The target is a PAS domain-containing protein from Flavobacteriaceae.

Target sequence: MEESQKKKYLSPLRSMDFYMTNYHALLKKLKVEYEVSEIEGILQRKVQDSLLELLRANEYEALVVTDLNRKIVWVNNGFNEMTGYTKTFALGKKPTFLQGKKTSEEIRKEIRQLLAEGVRFNRTLLNYRKSGEEYHCHIDVIPLRNEEEEITHFLAMEREEQVA

Starting minibinder: DIEDALKEYFSQYIAAKKELRSLYRQVSSSSGDFRKLAKQFFKEEKKMKKFFRKELRRLKKEADDDDDLEELVERFLREIR

A model of the two together, with the target as the first chain:
Amino acid sequence: MEESQKKKYLSPLRSMDFYMTNYHALLKKLKVEYEVSEIEGILQRKVQDSLLELLRANEYEALVVTDLNRKIVWVNNGFNEMTGYTKTFALGKKPTFLQGKKTSEEIRKEIRQLLAEGVRFNRTLLNYRKSGEEYHCHIDVIPLRNEEEEITHFLAMEREEQVA
Amino acid sequence: DIEDALKEYFSQYIAAKKELRSLYRQVSSSSGDFRKLAKQFFKEEKKMKKFFRKELRRLKKEADDDDDLEELVERFLREIR
Repeated sequence: MEESQKKKYLSPLRSMDFYMTNYHALLKKLKVEYEVSEIEGILQRKVQDSLLELLRANEYEALVVTDLNRKIVWVNNGFNEMTGYTKTFALGKKPTFLQGKKTSEEIRKEIRQLLAEGVRFNRTLLNYRKSGEEYHCHIDVIPLRNEEEEITHFLAMEREEQVA
Repeated sequence: DIEDALKEYFSQYIAAKKELRSLYRQVSSSSGDFRKLAKQFFKEEKKMKKFFRKELRRLKKEADDDDDLEELVERFLREIR
């Protein structure tokens, strides 16, 4: 009886579960399409399809695009939500304004070296919101290359990490 | 528990609706030509609403002898109108 009653409700609940799973994937796909279109406008070129798939496959809250001098040329809406800084404030600055007294100098040095090497890398570093609140930021940094395979920009996928 | 599962899925629906509307606002306020993508966001919100209304009505038909479940379904139907 209870099992039979559960069975009559299972079809709508299963439908809702399947729909929401697929819908979250669709929302992610649409969000990535929008963000990539914005980035392409900044770069004045198309990005490789592999970048779209990489963004769809990875968890991030904020995106930051920098030029070769590490100056920010674009951020997504999640950057403002994560850091408390506006896009207008961040444009033209190095993202080092997020770092502070407790940010490890060794990690800063490693990041500078990895950027100069032009390879994809990830690190977690201590950042500070505009409010002064500390947060641990995982960055996954990908060199963006033109058609001649020259690095022109860097893209950072960023998420806040909880440290045990 | 059927009520807990329904509450969870409705919570997901509300969160997804909020996220979709946030994306739509970002797309609509951008300087680029994103009219196609904005139309797709609106279309997907409409589909999600229609889908959830349909499934809630199916649950309502099955909940005629469960006052707590029927009340919960009626509440959610009001909220997605």

All structures and binding outcomes here are computational estimates, and none has been measured.

## Variant 1: positions 48, 62 and 76

The first swaps in the binder are Met48→Ile/Glu62→Leu/Phe76→Tyr. On helix 2, Met48 meets the target's Tyr19 and Tyr23, and Glu62 meets its Lys8 and Tyr9. Phe76, on helix 3, makes no lasting target contact.

With these swaps, the modelled complex seems about as tightly bound, so the starting design stays. Ile48 keeps both tyrosines, Leu62 picks up the target's Pro12, and Tyr76 remains uninvolved. Each of the first two gives up a backbone hydrogen bond, so gains and losses may cancel.

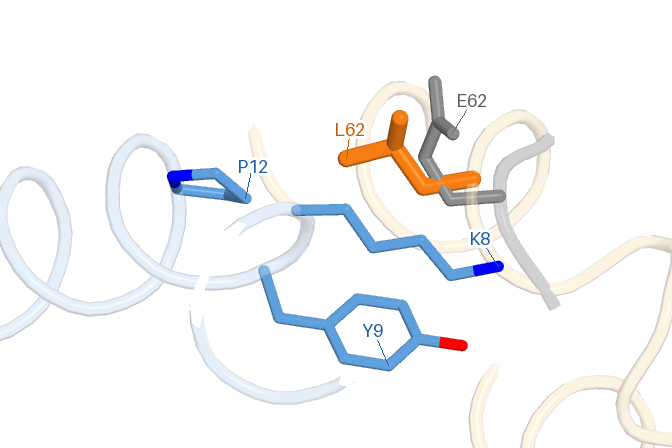
Glu62→Leu near target Lys8, Tyr9 and Pro12, with the old side chain gray, the new one orange and target residues blue. In every panel, a dashed line is a polar contact in that particular model; the discussion ignores those that don't recur across predictions.

## Variant 2: positions 23, 58 and 59

Next comes Leu23→Phe/Arg58→Lys/Leu59→Glu. Leu23, on helix 1, rests against the target's Lys31. On helix 2, Arg58 hydrogen-bonds to target Ser11, and Leu59 lies against target Tyr9 and Pro12.

The predicted call is worse. The model cannot place this binder reliably, leaving no contacts to inspect. Putting a charge against the tyrosine and proline rings is one plausible cost, though any of the swaps could contribute.

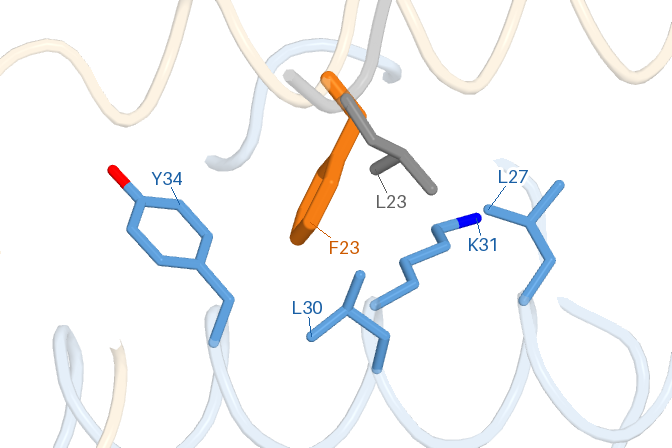
Leu23→Phe with target Leu27, Leu30, Lys31 and Tyr34.

## Variant 3: position 37

Leu37→Ile changes a single helix 2 residue that leans on the target's Tyr34.

Set against the best design so far, the variant's predicted binding is inferior. Ile37 has no consistent contact with the target. Isoleucine branches closer to the backbone than leucine, which probably leaves it poorly shaped to reach across this gap.

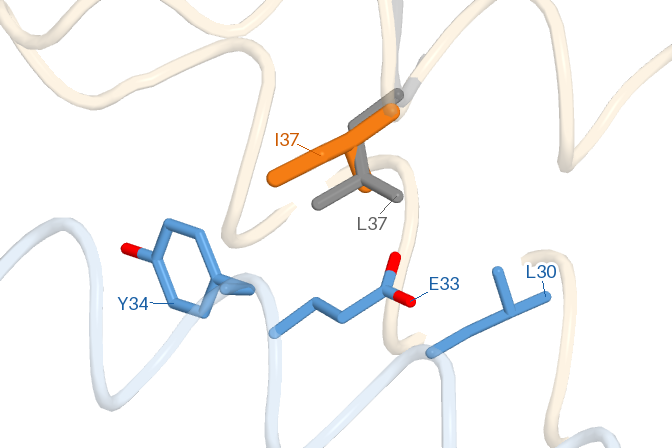
Leu37→Ile with target Leu30, Glu33 and Tyr34.

## Variant 4: positions 20, 40 and 51

In Leu20→Asp/Gln40→Glu/Phe51→Ala, the original Leu20 touches the target's Leu27, Gln40 touches its Leu30, and Phe51 covers its Ser15, Met16 and Tyr19.

The complex is predicted to be far more loosely bound, and no trustworthy arrangement emerges. Acids now stand where the binder met leucines, and a large ring is gone. Each change could undermine a greasy interface.

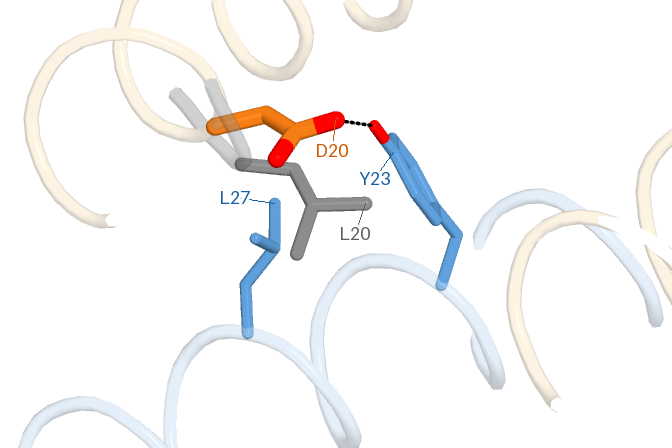
Leu20→Asp with target Tyr23 and Leu27.

## Variant 5: positions 19 and 26

Glu19→Trp/Gln26→Thr alters helix 1. Glu19 lies along the target's Leu27, while Gln26 touches its Tyr34 and Asn77 and makes a backbone hydrogen bond with that tyrosine.

The computed verdict is much worse, with the binder's placement uncertain. Tryptophan may be too bulky, or threonine too short to replace glutamine; this pairing cannot tell us which.

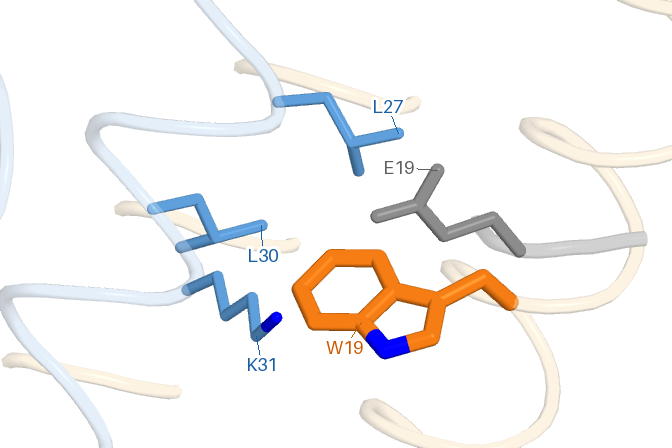
Glu19→Trp with target Leu27, Leu30 and Lys31.

## Variant 6: positions 5, 37 and 38

This variant carries Ala5→Glu/Leu37→Lys/Ala38→Val. Ala5, on helix 1, contacts the target's Leu13. On helix 2, Leu37 meets target Tyr34, and Ala38 has no regular partner.

Its predicted binding is superior, making it the best design so far, and all three swaps carry forward. Lys37 lies against the target's Leu30 and forms a salt bridge with its Glu33. Glu5 only grazes target Leu13, as Val38 does Leu30. Lysine looks a good fit, offering a long hydrocarbon stem to the leucine and a positive tip to the acid, but it is not tested alone.

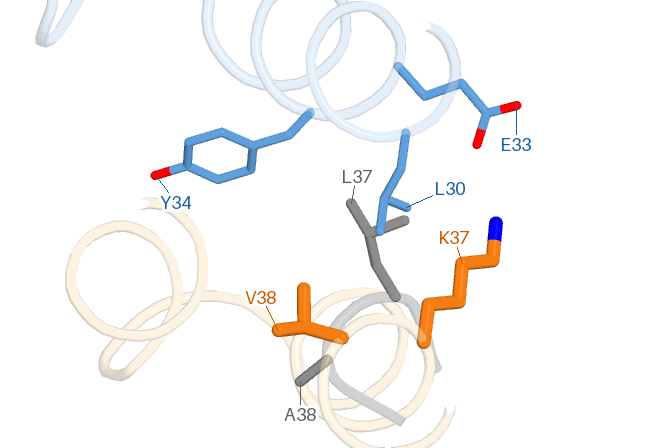
Leu37→Lys and Ala38→Val with target Leu30, Glu33 and Tyr34.

## Variant 7: positions 2 and 23

Ile2→Val/Leu23→Tyr edits helix 1, where Ile2 touches the target's Tyr9 and Leu13, and Leu23 now nestles among its Leu30, Lys31 and Tyr34.

With this pair, the modelled complex seems more loosely bound. Val2 keeps the same partners and Tyr23 adds target Leu27. However, the binder's Gln26 loses its backbone hydrogen bond with target Tyr34 and its contact with Asn77. The larger ring may be nudging this end of the helix out of place.

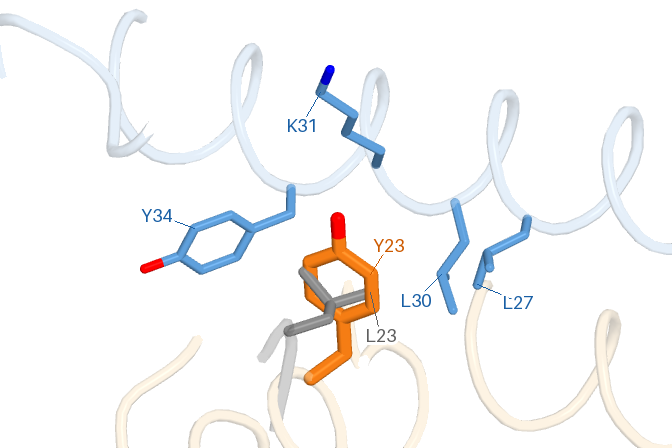
Leu23→Tyr with target Leu27, Leu30, Lys31 and Tyr34.

## Variant 8: positions 12, 20 and 23

Gln12→Arg/Leu20→Ala/Leu23→Tyr stays on helix 1. Gln12 touches the target's Met20 and makes a backbone hydrogen bond with its His24. Leu20 meets target Leu27, and Leu23 sits as before.

The prediction comes out worse. Arg12 touches His24 without the hydrogen bond, and Ala20 hardly reaches Leu27. The binder's Gln26 suffers the same losses as in variant 7, which casts suspicion on the shared Tyr23.

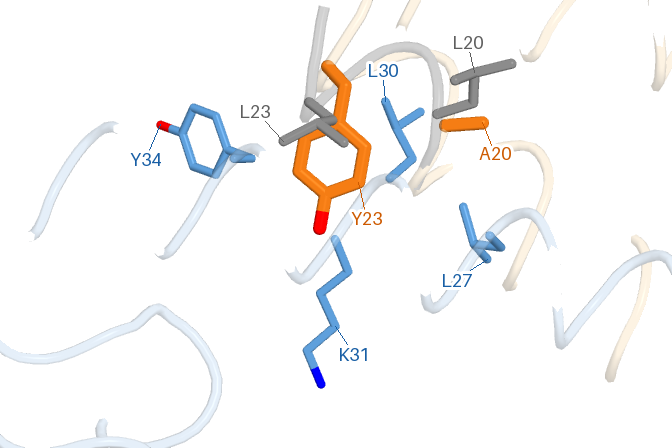
Leu23→Tyr and Leu20→Ala with target Leu27, Leu30, Lys31 and Tyr34, the old binder laid onto the new pose.

## Variant 9: positions 48, 63 and 66

Here the swaps are Met48→Tyr/Ala63→Tyr/Asp66→Glu. Met48 spans the target's Tyr19, Met20 and Tyr23, with a backbone hydrogen bond to Tyr19. Ala63, on helix 2, and Asp66, in the following loop, just brush target Tyr9.

Compared with the best design so far, binding is predicted to be weaker. Tyr48 loses Met20 and the hydrogen bond, and neither Tyr63 nor Glu66 holds on to the target. A rigid ring may fit between the target's tyrosines less comfortably than an aliphatic chain.

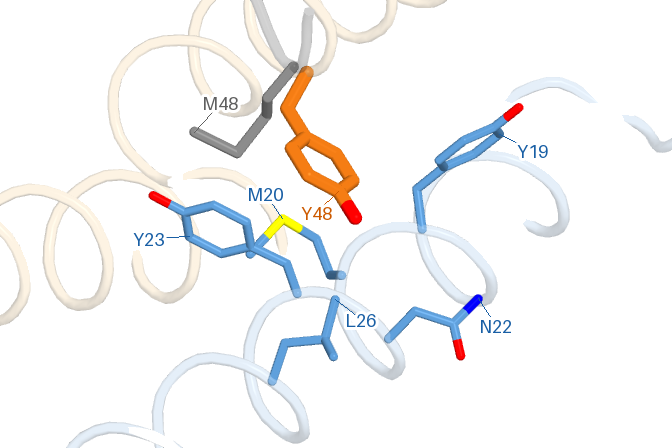
Met48→Tyr with target Tyr19, Met20, Asn22, Tyr23 and Leu26.

## Variant 10: position 16

Ala16→Val enlarges a helix 1 residue facing the target's Tyr23.

With valine, the computed complex seems less tightly bound. Val16 also touches target Met20 and His24, but elsewhere the binder's Phe51 loses target Met16, and its Arg58 loses the hydrogen bond to Ser11. Extra bulk in a close-fitting spot probably shifts the binder, and valine is also less at home in a helix.

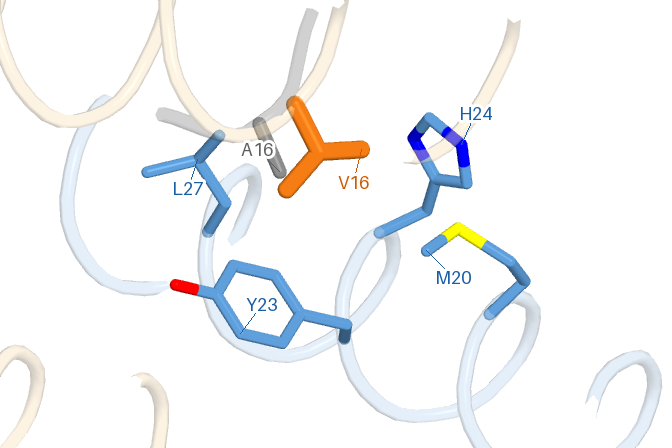
Ala16→Val with target Met20, Tyr23, His24 and Leu27.

## Variant 11: position 17

Lys17→Ala shortens a helix 1 residue with no persistent target contact.

The predicted call is better, and Ala17 joins the best design so far. It does not engage the target either, so contacts cannot explain the gain. Alanine's strong preference for helices might steady the binder.

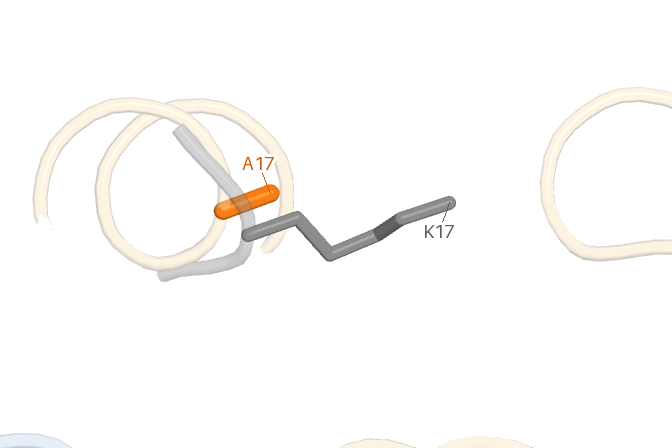
Lys17→Ala, with no target residue close enough to draw.

## Variant 12: position 41

Phe41→Met replaces a helix 2 ring that covers the target's Tyr23, Leu26, Leu27 and Leu30.

Against the best design so far, predicted binding is about the same, and Phe41 stays. Met41 keeps all those partners except Leu30, which the binder's Phe34 picks up. The site appears to accept either large hydrophobic side chain.

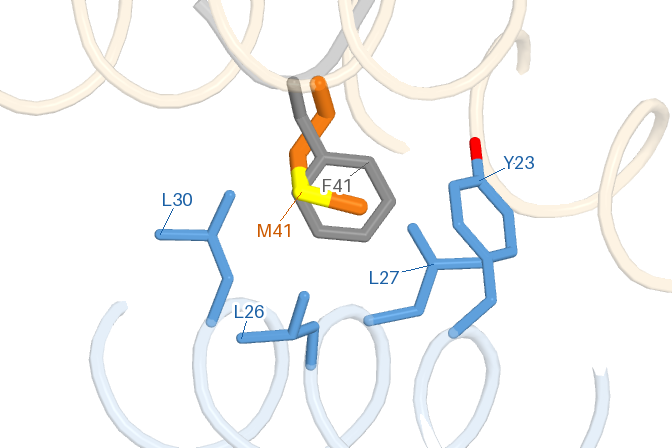
Phe41→Met with target Tyr23, Leu26, Leu27 and Leu30.

## Variant 13: positions 2 and 23

Ile2→Met/Leu23→Lys revisits Ile2, beside the target's Tyr9 and Leu13, and Leu23, among its Leu30, Lys31 and Tyr34.

The complex is expected to be much more loosely bound, and the model finds no dependable way to dock it. Lys23 would bring a positive charge into a largely nonpolar site next to the target's own Lys31. That makes it the likelier cause, though Met2 cannot be excluded.

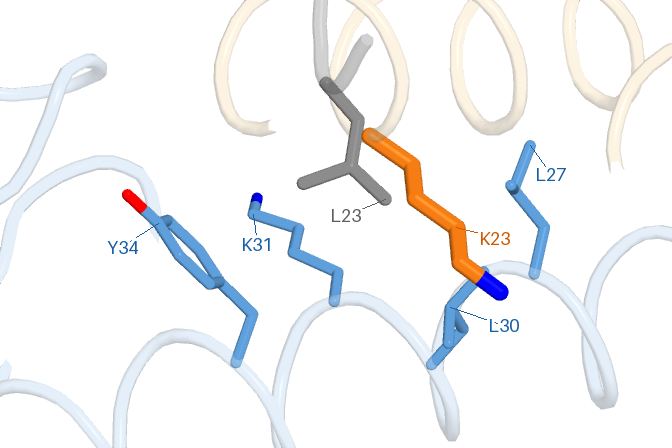
Leu23→Lys with target Leu27, Leu30, Lys31 and Tyr34, the variant laid onto the earlier design's pose.

## Variant 14: positions 52 and 62

Phe52→Met/Glu62→Leu changes helix 2. Phe52 sits against the target's Met16 and Met20, while Glu62 touches its Tyr9 and makes a backbone hydrogen bond with it.

The computed verdict is better, and both swaps enter the best design so far. Met52 keeps both methionines. Leu62 rests on target Tyr9 and Pro12, with a backbone hydrogen bond to Lys8, and the binder's Asp65 gains a salt bridge to that lysine. Leucine plausibly suits those rings, but it also appeared in variant 1 without a net gain, so Met52 or the surrounding sequence may matter too.

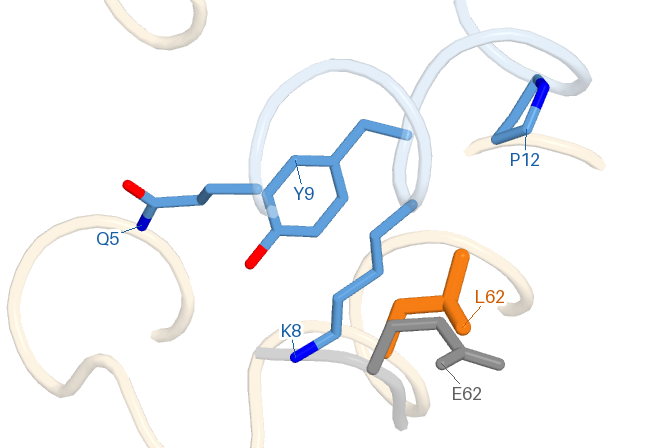
Glu62→Leu with target Gln5, Lys8, Tyr9 and Pro12.

## Variant 15: positions 51 and 55

Phe51→Asn/Glu55→Ile edits neighboring turns of helix 2. Phe51 contacts the target's Ser15 and Tyr19, and Glu55 runs along its Pro12, Ser15 and Met16.

Next to the best design so far, predicted binding is far inferior. Asn51 retains only Tyr19, while Ile55 keeps its partners and adds that tyrosine. Farther off, the binder's Gln12 loses its hydrogen bond with target His24. As in variant 4, removing the Phe51 ring may be costly, though neither variant isolates it.

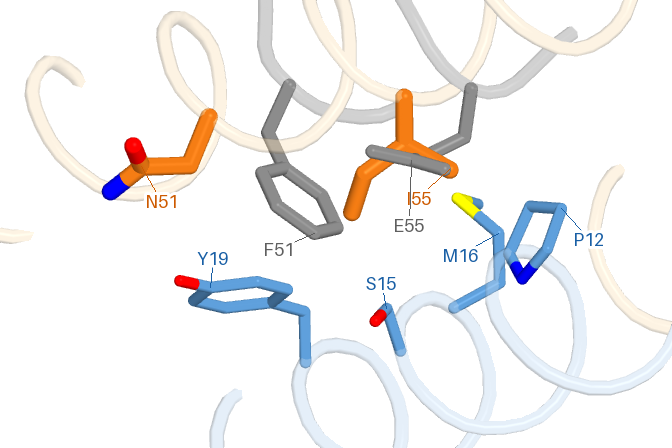
Glu55→Ile and Phe51→Asn with target Pro12, Ser15, Met16 and Tyr19.

## Variant 16: positions 13, 19 and 55

In Tyr13→Gln/Glu19→Trp/Glu55→Pro, the original Tyr13 skims the target's Met20. Glu19 touches target Leu27 and forms a salt bridge with Lys31, and Glu55 lies along target Pro12, Ser15 and Met16.

With these swaps, the modelled complex seems far more loosely bound, and its geometry is unreliable. Proline probably disrupts helix 2, and tryptophan cannot make the salt bridge.

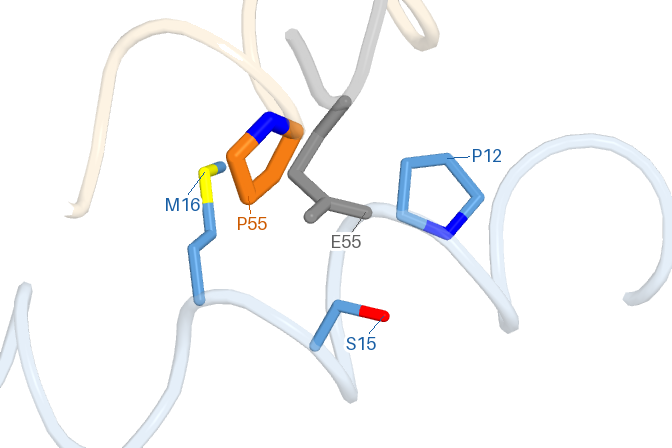
Glu55→Pro with target Pro12, Ser15 and Met16.

## What the target wants

The best design overall is variant 14, which carries Ala5→Glu/Lys17→Ala/Leu37→Lys/Ala38→Val/Phe52→Met/Glu62→Leu. It is predicted to bind far better than the start, with a confidently modelled interface.

Final sequence: DIEDELKEYFSQYIAAAKELRSLYRQVSSSSGDFRKKVKQFFKEEKKMKKFMRKELRRLKKLADDDDDLEELVERFLREIR

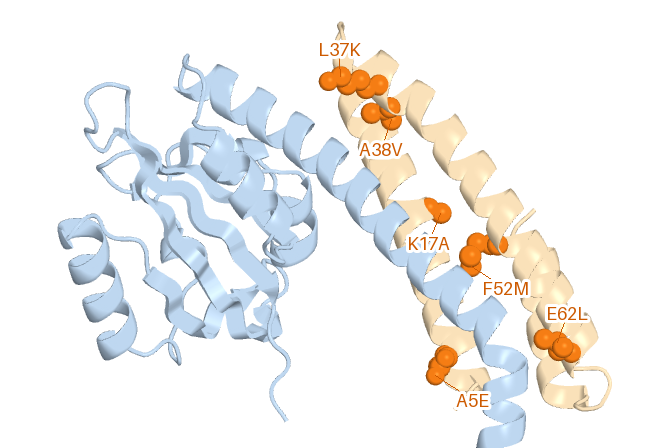
The final complex, with the target pale blue, the binder pale orange and side chains that differ from the start as orange spheres.

The predictions favor two binder helices laying hydrophobic side chains along the target's helical surface from Tyr9 to Tyr34. On helix 1, that means a small Ala16 against target Tyr23, and leucines at 20 and 23 against the stretch from Leu27 to Tyr34. On helix 2, it means phenylalanine or methionine at 41, an aliphatic chain at 48 and a ring at 51. Met52 covers the target's Met16 and Met20, while Leu59 and Leu62 cover its Tyr9 and Pro12.

Around this strip, the favored design pairs polar groups: binder Glu19 with target Lys31, Lys37 with Glu33, Asp65 with Lys8, Arg58 with Ser11, Gln12 with His24, and Gln26 with Tyr34.

The predictions argue against valine at binder position 16 and isoleucine at 37. Less certainly, since these swaps came in groups, they disfavor rings at 19, 23 and 48, charges at 20, 23 and 59, a small residue at 51 and proline within helix 2. Fit appears to matter more than bulk, since a larger side chain can touch more of the target and still weaken predicted binding.